Scientist: The target is an O-acetyl-ADP-ribose deacetylase (regulator of RNase III) from Actinomycetota: MEIEVVQADITSVEVDVVVTAANSPLIGGGGVDGAVHRVAGPELLKALRPLAPCPVGGAVITPAFRFPPPVRHVVHAVGPRYGVDEPAAELLAGAYRASLALADQVGAESIAFPSLSTGAFQYPRMQACDVSVRALRSATTTVRRCLLVALDLKTARFWERALAR

The starting design is an 80-residue minibinder: MAEELLAMLSVLFEMVQDQMDVANPEENAELEPLFKAVSQLLFGVQDHRHEPDFDGQAYYEKIVAVKAEVEEKIEDIKGR

In silico complex, binder last:
Amino acid sequence: MEIEVVQADITSVEVDVVVTAANSPLIGGGGVDGAVHRVAGPELLKALRPLAPCPVGGAVITPAFRFPPPVRHVVHAVGPRYGVDEPAAELLAGAYRASLALADQVGAESIAFPSLSTGAFQYPRMQACDVSVRALRSATTTVRRCLLVALDLKTARFWERALAR
Amino acid sequence: MAEELLAMLSVLFEMVQDQMDVANPEENAELEPLFKAVSQLLFGVQDHRHEPDFDGQAYYEKIVAVKAEVEEKIEDIKGR
């Protein structure tokens, strides 16, 4: 699996599967998840209701609804709340691995990840980037292309450093 | 009161995160418990701020105590 860092809005990238940073109740929120819900439209929340709650360290999958092609599915990954959900690194890695497993189930060739848990869930960004790269590199997957989508330069730089190791 | 507490915690969170961004692994191991303490206070305020028995003064005192520990640790690390 090839892994690339881009600085972009995750709702505008061209991949088969977009991952969003969800909460366990799957009710939407701000940040990346708010932007994903706005693009997908109101059917997303309706599709999520029977899937809730999603355990911390897990993920669920829905159609992409109103996302423009090529996006066909949204993965709703739930990372840990730092200092609250333990063990934090294992749960964060689990959210990345669960997302890839769901992408495999739908035959996706490409996936885009935000930095899980580094927004409202307060995971330290350098450690989160290290965990994400380790989890993605160690995964067995049929996904060929993985985008790590950073909103800010610091996150992009930490991901690039993690990938250079 | 809760909004003020969240503003204080946001500043403190950024202070520790900025130090952790440049710290070595041993320094980060010392900072990690403090960063977890800050995050626990943040989630505590967020989770309980609308409860009728929310004790904002107790949170304020805890935040001030953690802030002092954070500032002391960062100063110690920078002086190495």

Where do they meet?

Colleague: Binder helix 1 lies against target Q122, P124, R125, K154 and F158. Helix 2 covers two target loops, one spanning R81 to E86 and the other A120 to P124. All structures and changes in binding here are computed by a model, not measured.

Scientist: The first trial is M20->R in binder helix 1, where the methionine rests against target P124. What happens?

Colleague: Predicted binding is weaker, and the model cannot place the arginine reliably. A proline ring offers a nonpolar surface, which probably suits methionine better than a charged group. The start remains the parent, meaning the best design so far, on which each edit is made.

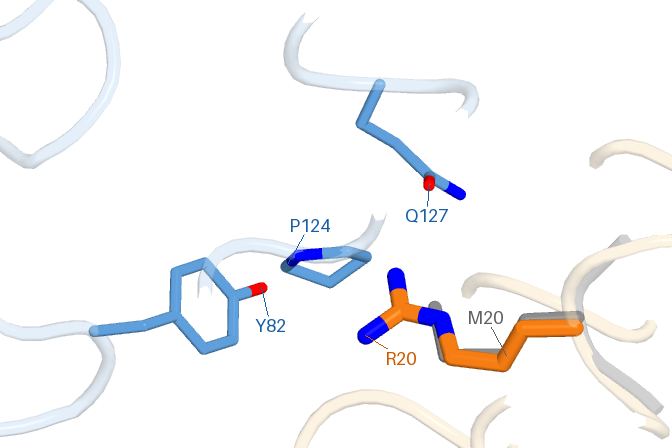
M20->R near target Y82, P124 and Q127, with the old side chain gray, the new one orange and target residues blue. Only one of the repeated predictions is pictured each time, with dashes for its possible hydrogen bonds; the text counts only contacts that most of the models share.

Scientist: Binder D21 forms salt bridges with target R125 and K154 and lies against R125 and F158. What about D21->G?

Colleague: That is expected to reduce affinity sharply, so it is dropped. No dependable pose emerges, but glycine has no side chain to pair with those positive charges, and its flexibility may also loosen helix 1.

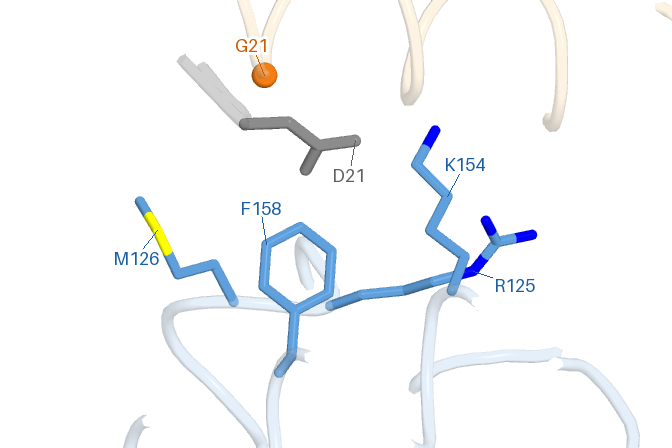
D21->G with target R125, M126, K154 and F158.

Scientist: In binder helix 2, F35 sits against target Y82 and P124. How does F35->D fare?

Colleague: The design is far less likely to bind, by the model, and the parent stays. The new contacts are uncertain. Pressing a carboxylate against two rings would plausibly strip it of water without supplying an opposite charge.

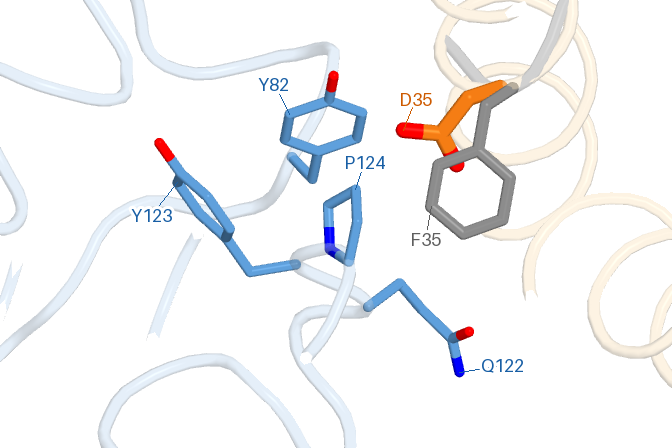
F35->D, laid onto the parent's pose, with target Y82, Q122, Y123 and P124.

Scientist: And F35->W, at that same contact with target Y82 and P124?

Colleague: Predicted affinity is much lower than the parent's, and the model settles on no trustworthy arrangement. Tryptophan keeps the aromatic character, so the trouble may be fitting its larger, rigid ring system.

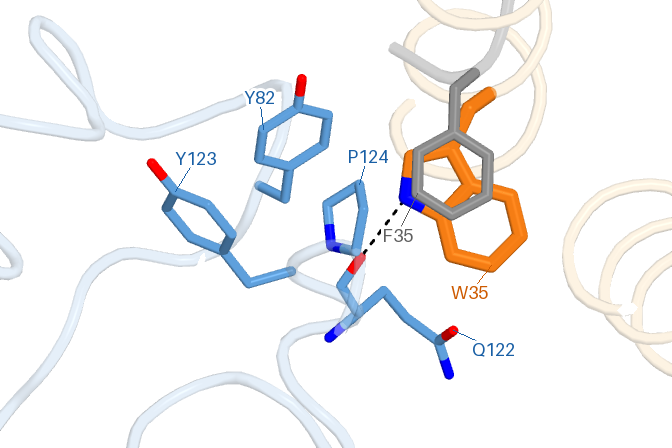
F35->W beside target Y82, Q122, Y123 and P124.

Scientist: What does F35->M do against those two target rings?

Colleague: Predicted binding is much stronger, and this becomes the parent. M35 touches Y82 and P124 just as phenylalanine does, so the contact partners alone don't explain the gain. Taken together, the variants suggest a snug nonpolar spot where a slim, flexible chain fits better than a ring or a charge.

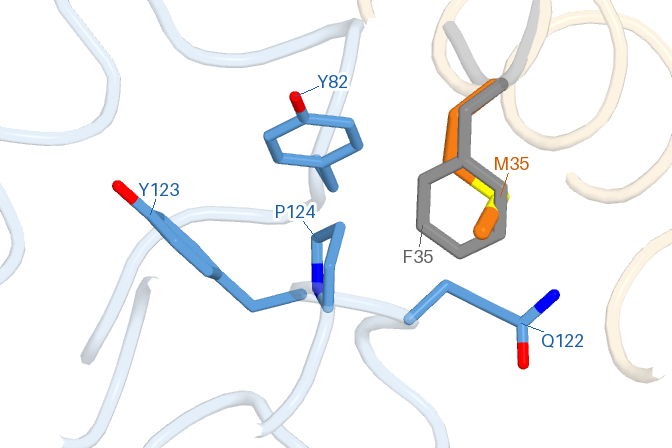
F35->M beside target Y82, Q122, Y123 and P124.

Scientist: Further along helix 2, binder L42 leans on target Q122. What comes of L42->N?

Colleague: The edit is predicted to be beneficial and is carried forward. N42 still lies against Q122, and binder S39 gains a hydrogen bond to that glutamine. A polar neighbour may help the Q122 amide settle where it can form such bonds.

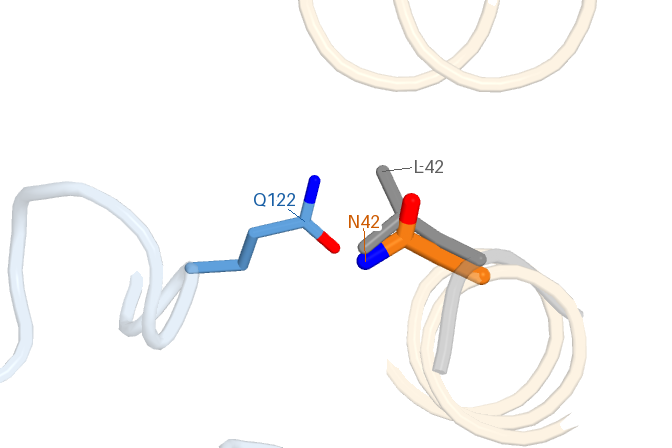
L42->N next to target Q122.

Scientist: In this parent, binder D18 in helix 1 has a salt bridge to target R125. How about D18->Y?

Colleague: Predicted affinity is about the same, so D18 stays. The tyrosine loses the bridge and only grazes target K154. That bridge may add little, perhaps because binder D21 already serves the same positive patch.

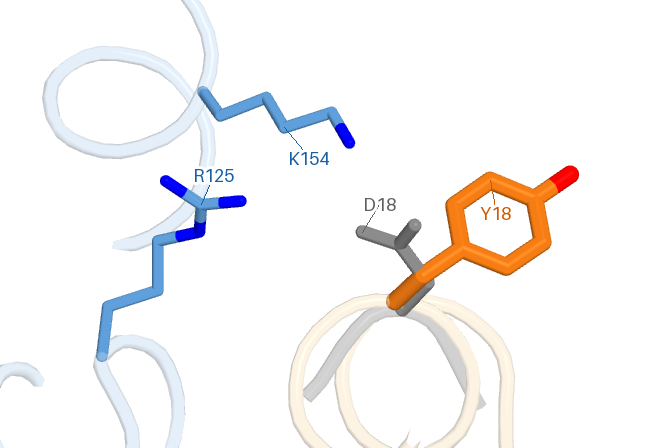
D18->Y with target R125 and K154.

Scientist: Binder S39 in helix 2 touches target Y82 and hydrogen-bonds to Q122. What is the effect of S39->N?

Colleague: It is expected to enhance affinity, and it joins the parent. N39 hydrogen-bonds to the backbones of Y82 and Q122, and also bonds to and rests against the Q122 side chain. Elsewhere, binder F43 gains contact with target A120, while N42 loses its packing against Q122. Asparagine reaches further than serine, and its amide has separate donor and acceptor groups, which probably lets it link the two target loops.

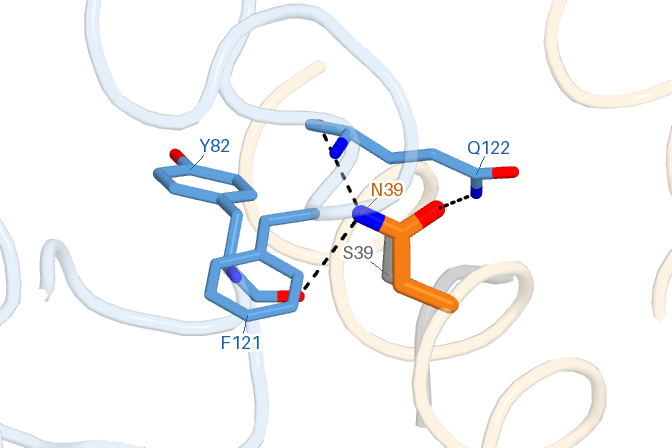
S39->N among target Y82, F121 and Q122.

Scientist: Next door, binder Q40 hydrogen-bonds to the backbone of target G83. What does Q40->M give?

Colleague: It is predicted to be neutral and isn't kept. Methionine gives up the bond and only brushes target G83 and V84. The original bond may be worth little because water can take its place.

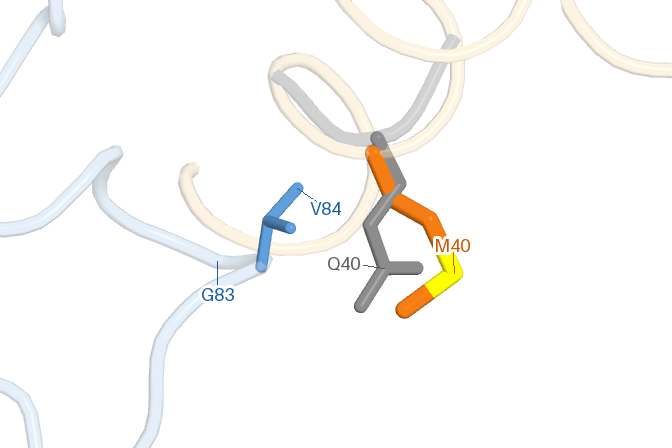
Q40->M alongside target G83 and V84.

Scientist: Binder E32, also in helix 2, has just a glancing contact with target Y82 and Q127. And with E32->T?

Colleague: Predicted binding is essentially unchanged, so the parent stands. Threonine skims the same two residues, which suggests a position at the rim of the interface. A hydrogen bond that the parent makes between binder N42 and target Q122 disappears, at no evident cost.

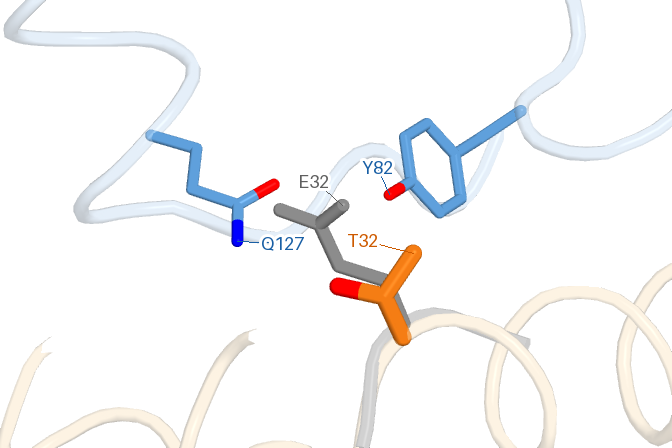
E32->T near target Y82 and Q127.

Scientist: Binder V64 is in helix 3 and makes no lasting contact with the target. How does V64->M compare?

Colleague: By the model, the design is about as likely to bind as the parent, and valine stays. Methionine finds no steady contact either, presumably being too far from the site. The N42 bond to target Q122 drops out here too, hinting that it is marginal.

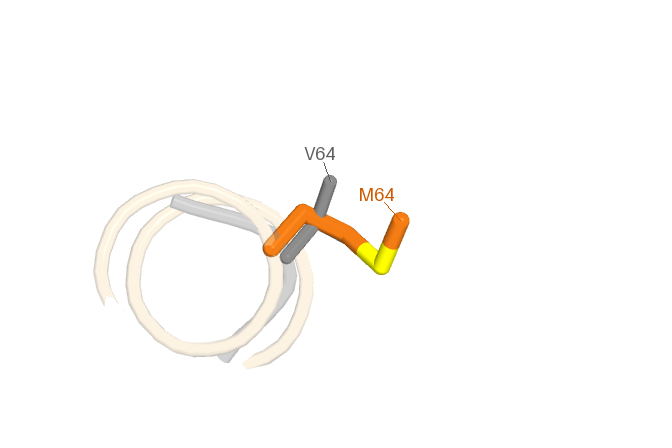
V64->M, with no target residue close enough to be drawn.

Scientist: Binder N39 bonds to the backbones of target Y82 and Q122 and to the Q122 side chain. What follows from N39->L?

Colleague: Predicted affinity is far lower, and N39 is retained. The model offers no reliable pose for the variant. Leucine is close to asparagine in size, but its side chain cannot hydrogen-bond, so it probably covers polar target groups while leaving them without partners.

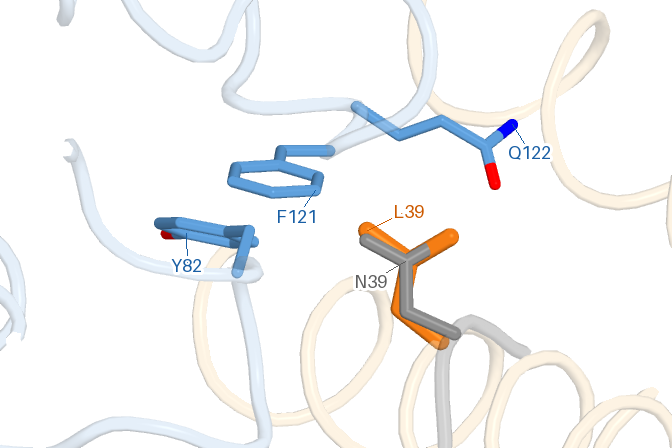
N39->L among target Y82, F121 and Q122.

Scientist: In the current parent, the salt bridge from binder D18 goes to target K154. What about D18->L?

Colleague: The edit is expected to leave affinity much as it is, and it isn't adopted. Leucine makes only faint contact with target R125 and K154, and the N42 bond to target Q122 is absent. As with tyrosine, the charge at this position appears dispensable.

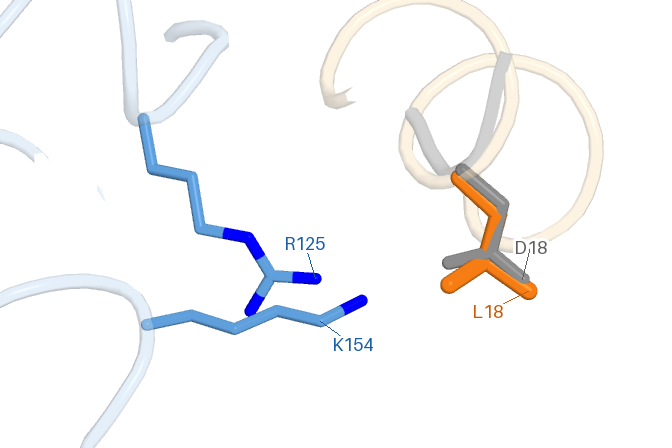
D18->L with target R125 and K154.

Scientist: Binder N42 has that hydrogen bond to target Q122 in the parent. How does N42->F turn out?

Colleague: Predicted binding holds about level, so N42 stays. F42 rests against Q122, binder F43 trades its contact with target A120 for one with Q122, and N39 loses its packing on Q122 but keeps its hydrogen bonds. These shifts may cancel out. Since phenylalanine does as well as asparagine here, polarity is not essential at position 42, and the earlier gain over leucine may depend on having serine at 39.

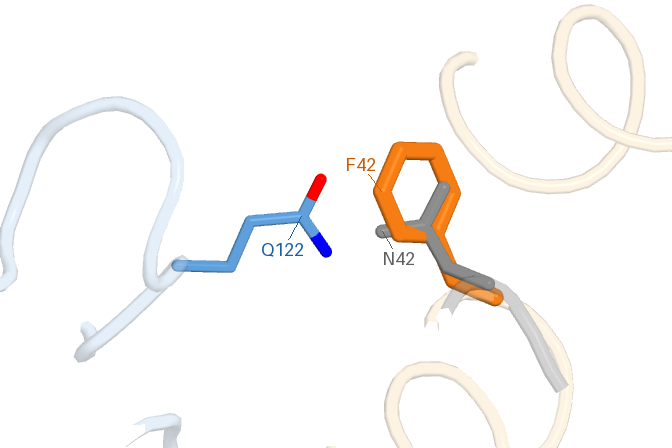
N42->F next to target Q122.

Scientist: From helix 1, binder F13 also lies against target Q122. What does F13->Y do?

Colleague: It is predicted to be neutral, and the parent is unchanged. Tyrosine keeps the contact with Q122, while the bond from binder N42 is lost. The shared ring probably supplies the contact, with little added by the hydroxyl.

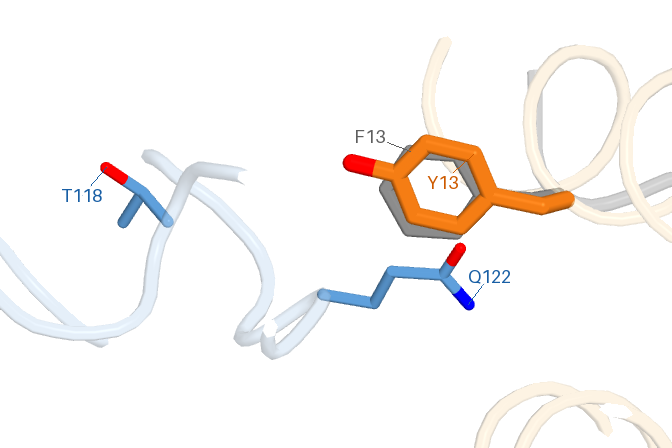
F13->Y near target T118 and Q122.

Scientist: Binder E32 only skims target Y82 and Q127. What if its charge is reversed with E32->K?

Colleague: Predicted affinity hardly moves, and E32 stays. Lysine just grazes Y82. With negative, neutral and positive side chains faring alike, this position probably faces mostly solvent.

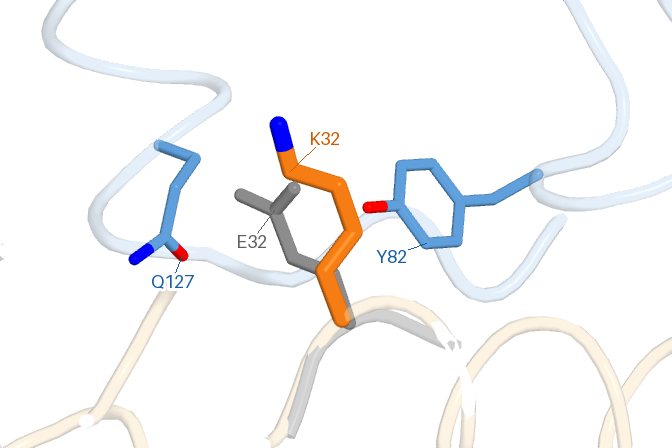
E32->K near target Y82 and Q127.

Scientist: Which design comes out best overall?

Colleague: The one carrying F35->M/S39->N/L42->N: MAEELLAMLSVLFEMVQDQMDVANPEENAELEPLMKAVNQLNFGVQDHRHEPDFDGQAYYEKIVAVKAEVEEKIEDIKGR

Its predicted binding is much stronger than the start's, and the model is confident in its interface.

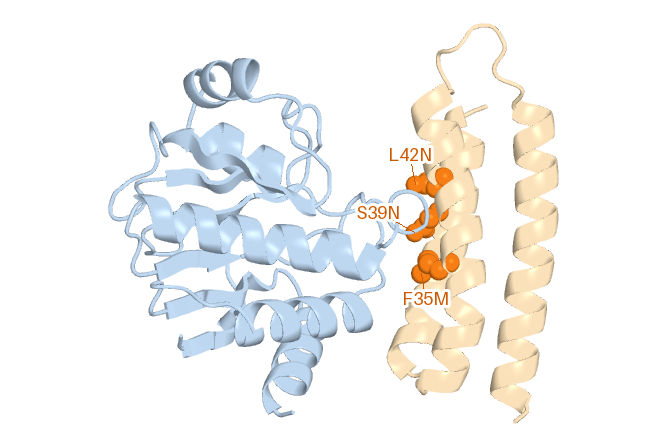
The whole final complex, with the target pale blue, the binder pale orange and the side chains changed by F35->M/S39->N/L42->N as orange spheres.

Scientist: So what does this target want from a binder?

Colleague: The predictions favor a flexible nonpolar side chain, methionine, at binder position 35 against target Y82 and P124. One helical turn away, they favor asparagine at 39, hydrogen-bonding to the backbone of both target loops. On helix 1, they favor keeping D21 paired with target R125 and K154, and M20 against target P124, though each is compared with only one alternative. At binder position 42, beside target Q122, asparagine is preferred to leucine, and phenylalanine does about as well as asparagine once N39 is present.

The modelled interface also has binder Q17 bonding to the backbone of target R125, binder K36 and D47 forming salt bridges with target E86 and R81 respectively, and binder F43 nestled among target R81, V84, A120 and F121. No trial changes those binder residues, so their importance is untested. Binder positions 13, 18, 32, 40 and 64 tolerate the replacements tried without gaining from them, which shows that a modelled salt bridge or hydrogen bond need not matter much.

The predictions argue against arginine at 20, glycine at 21, a negative charge or a bulky ring at 35, and a nonpolar side chain such as leucine at 39.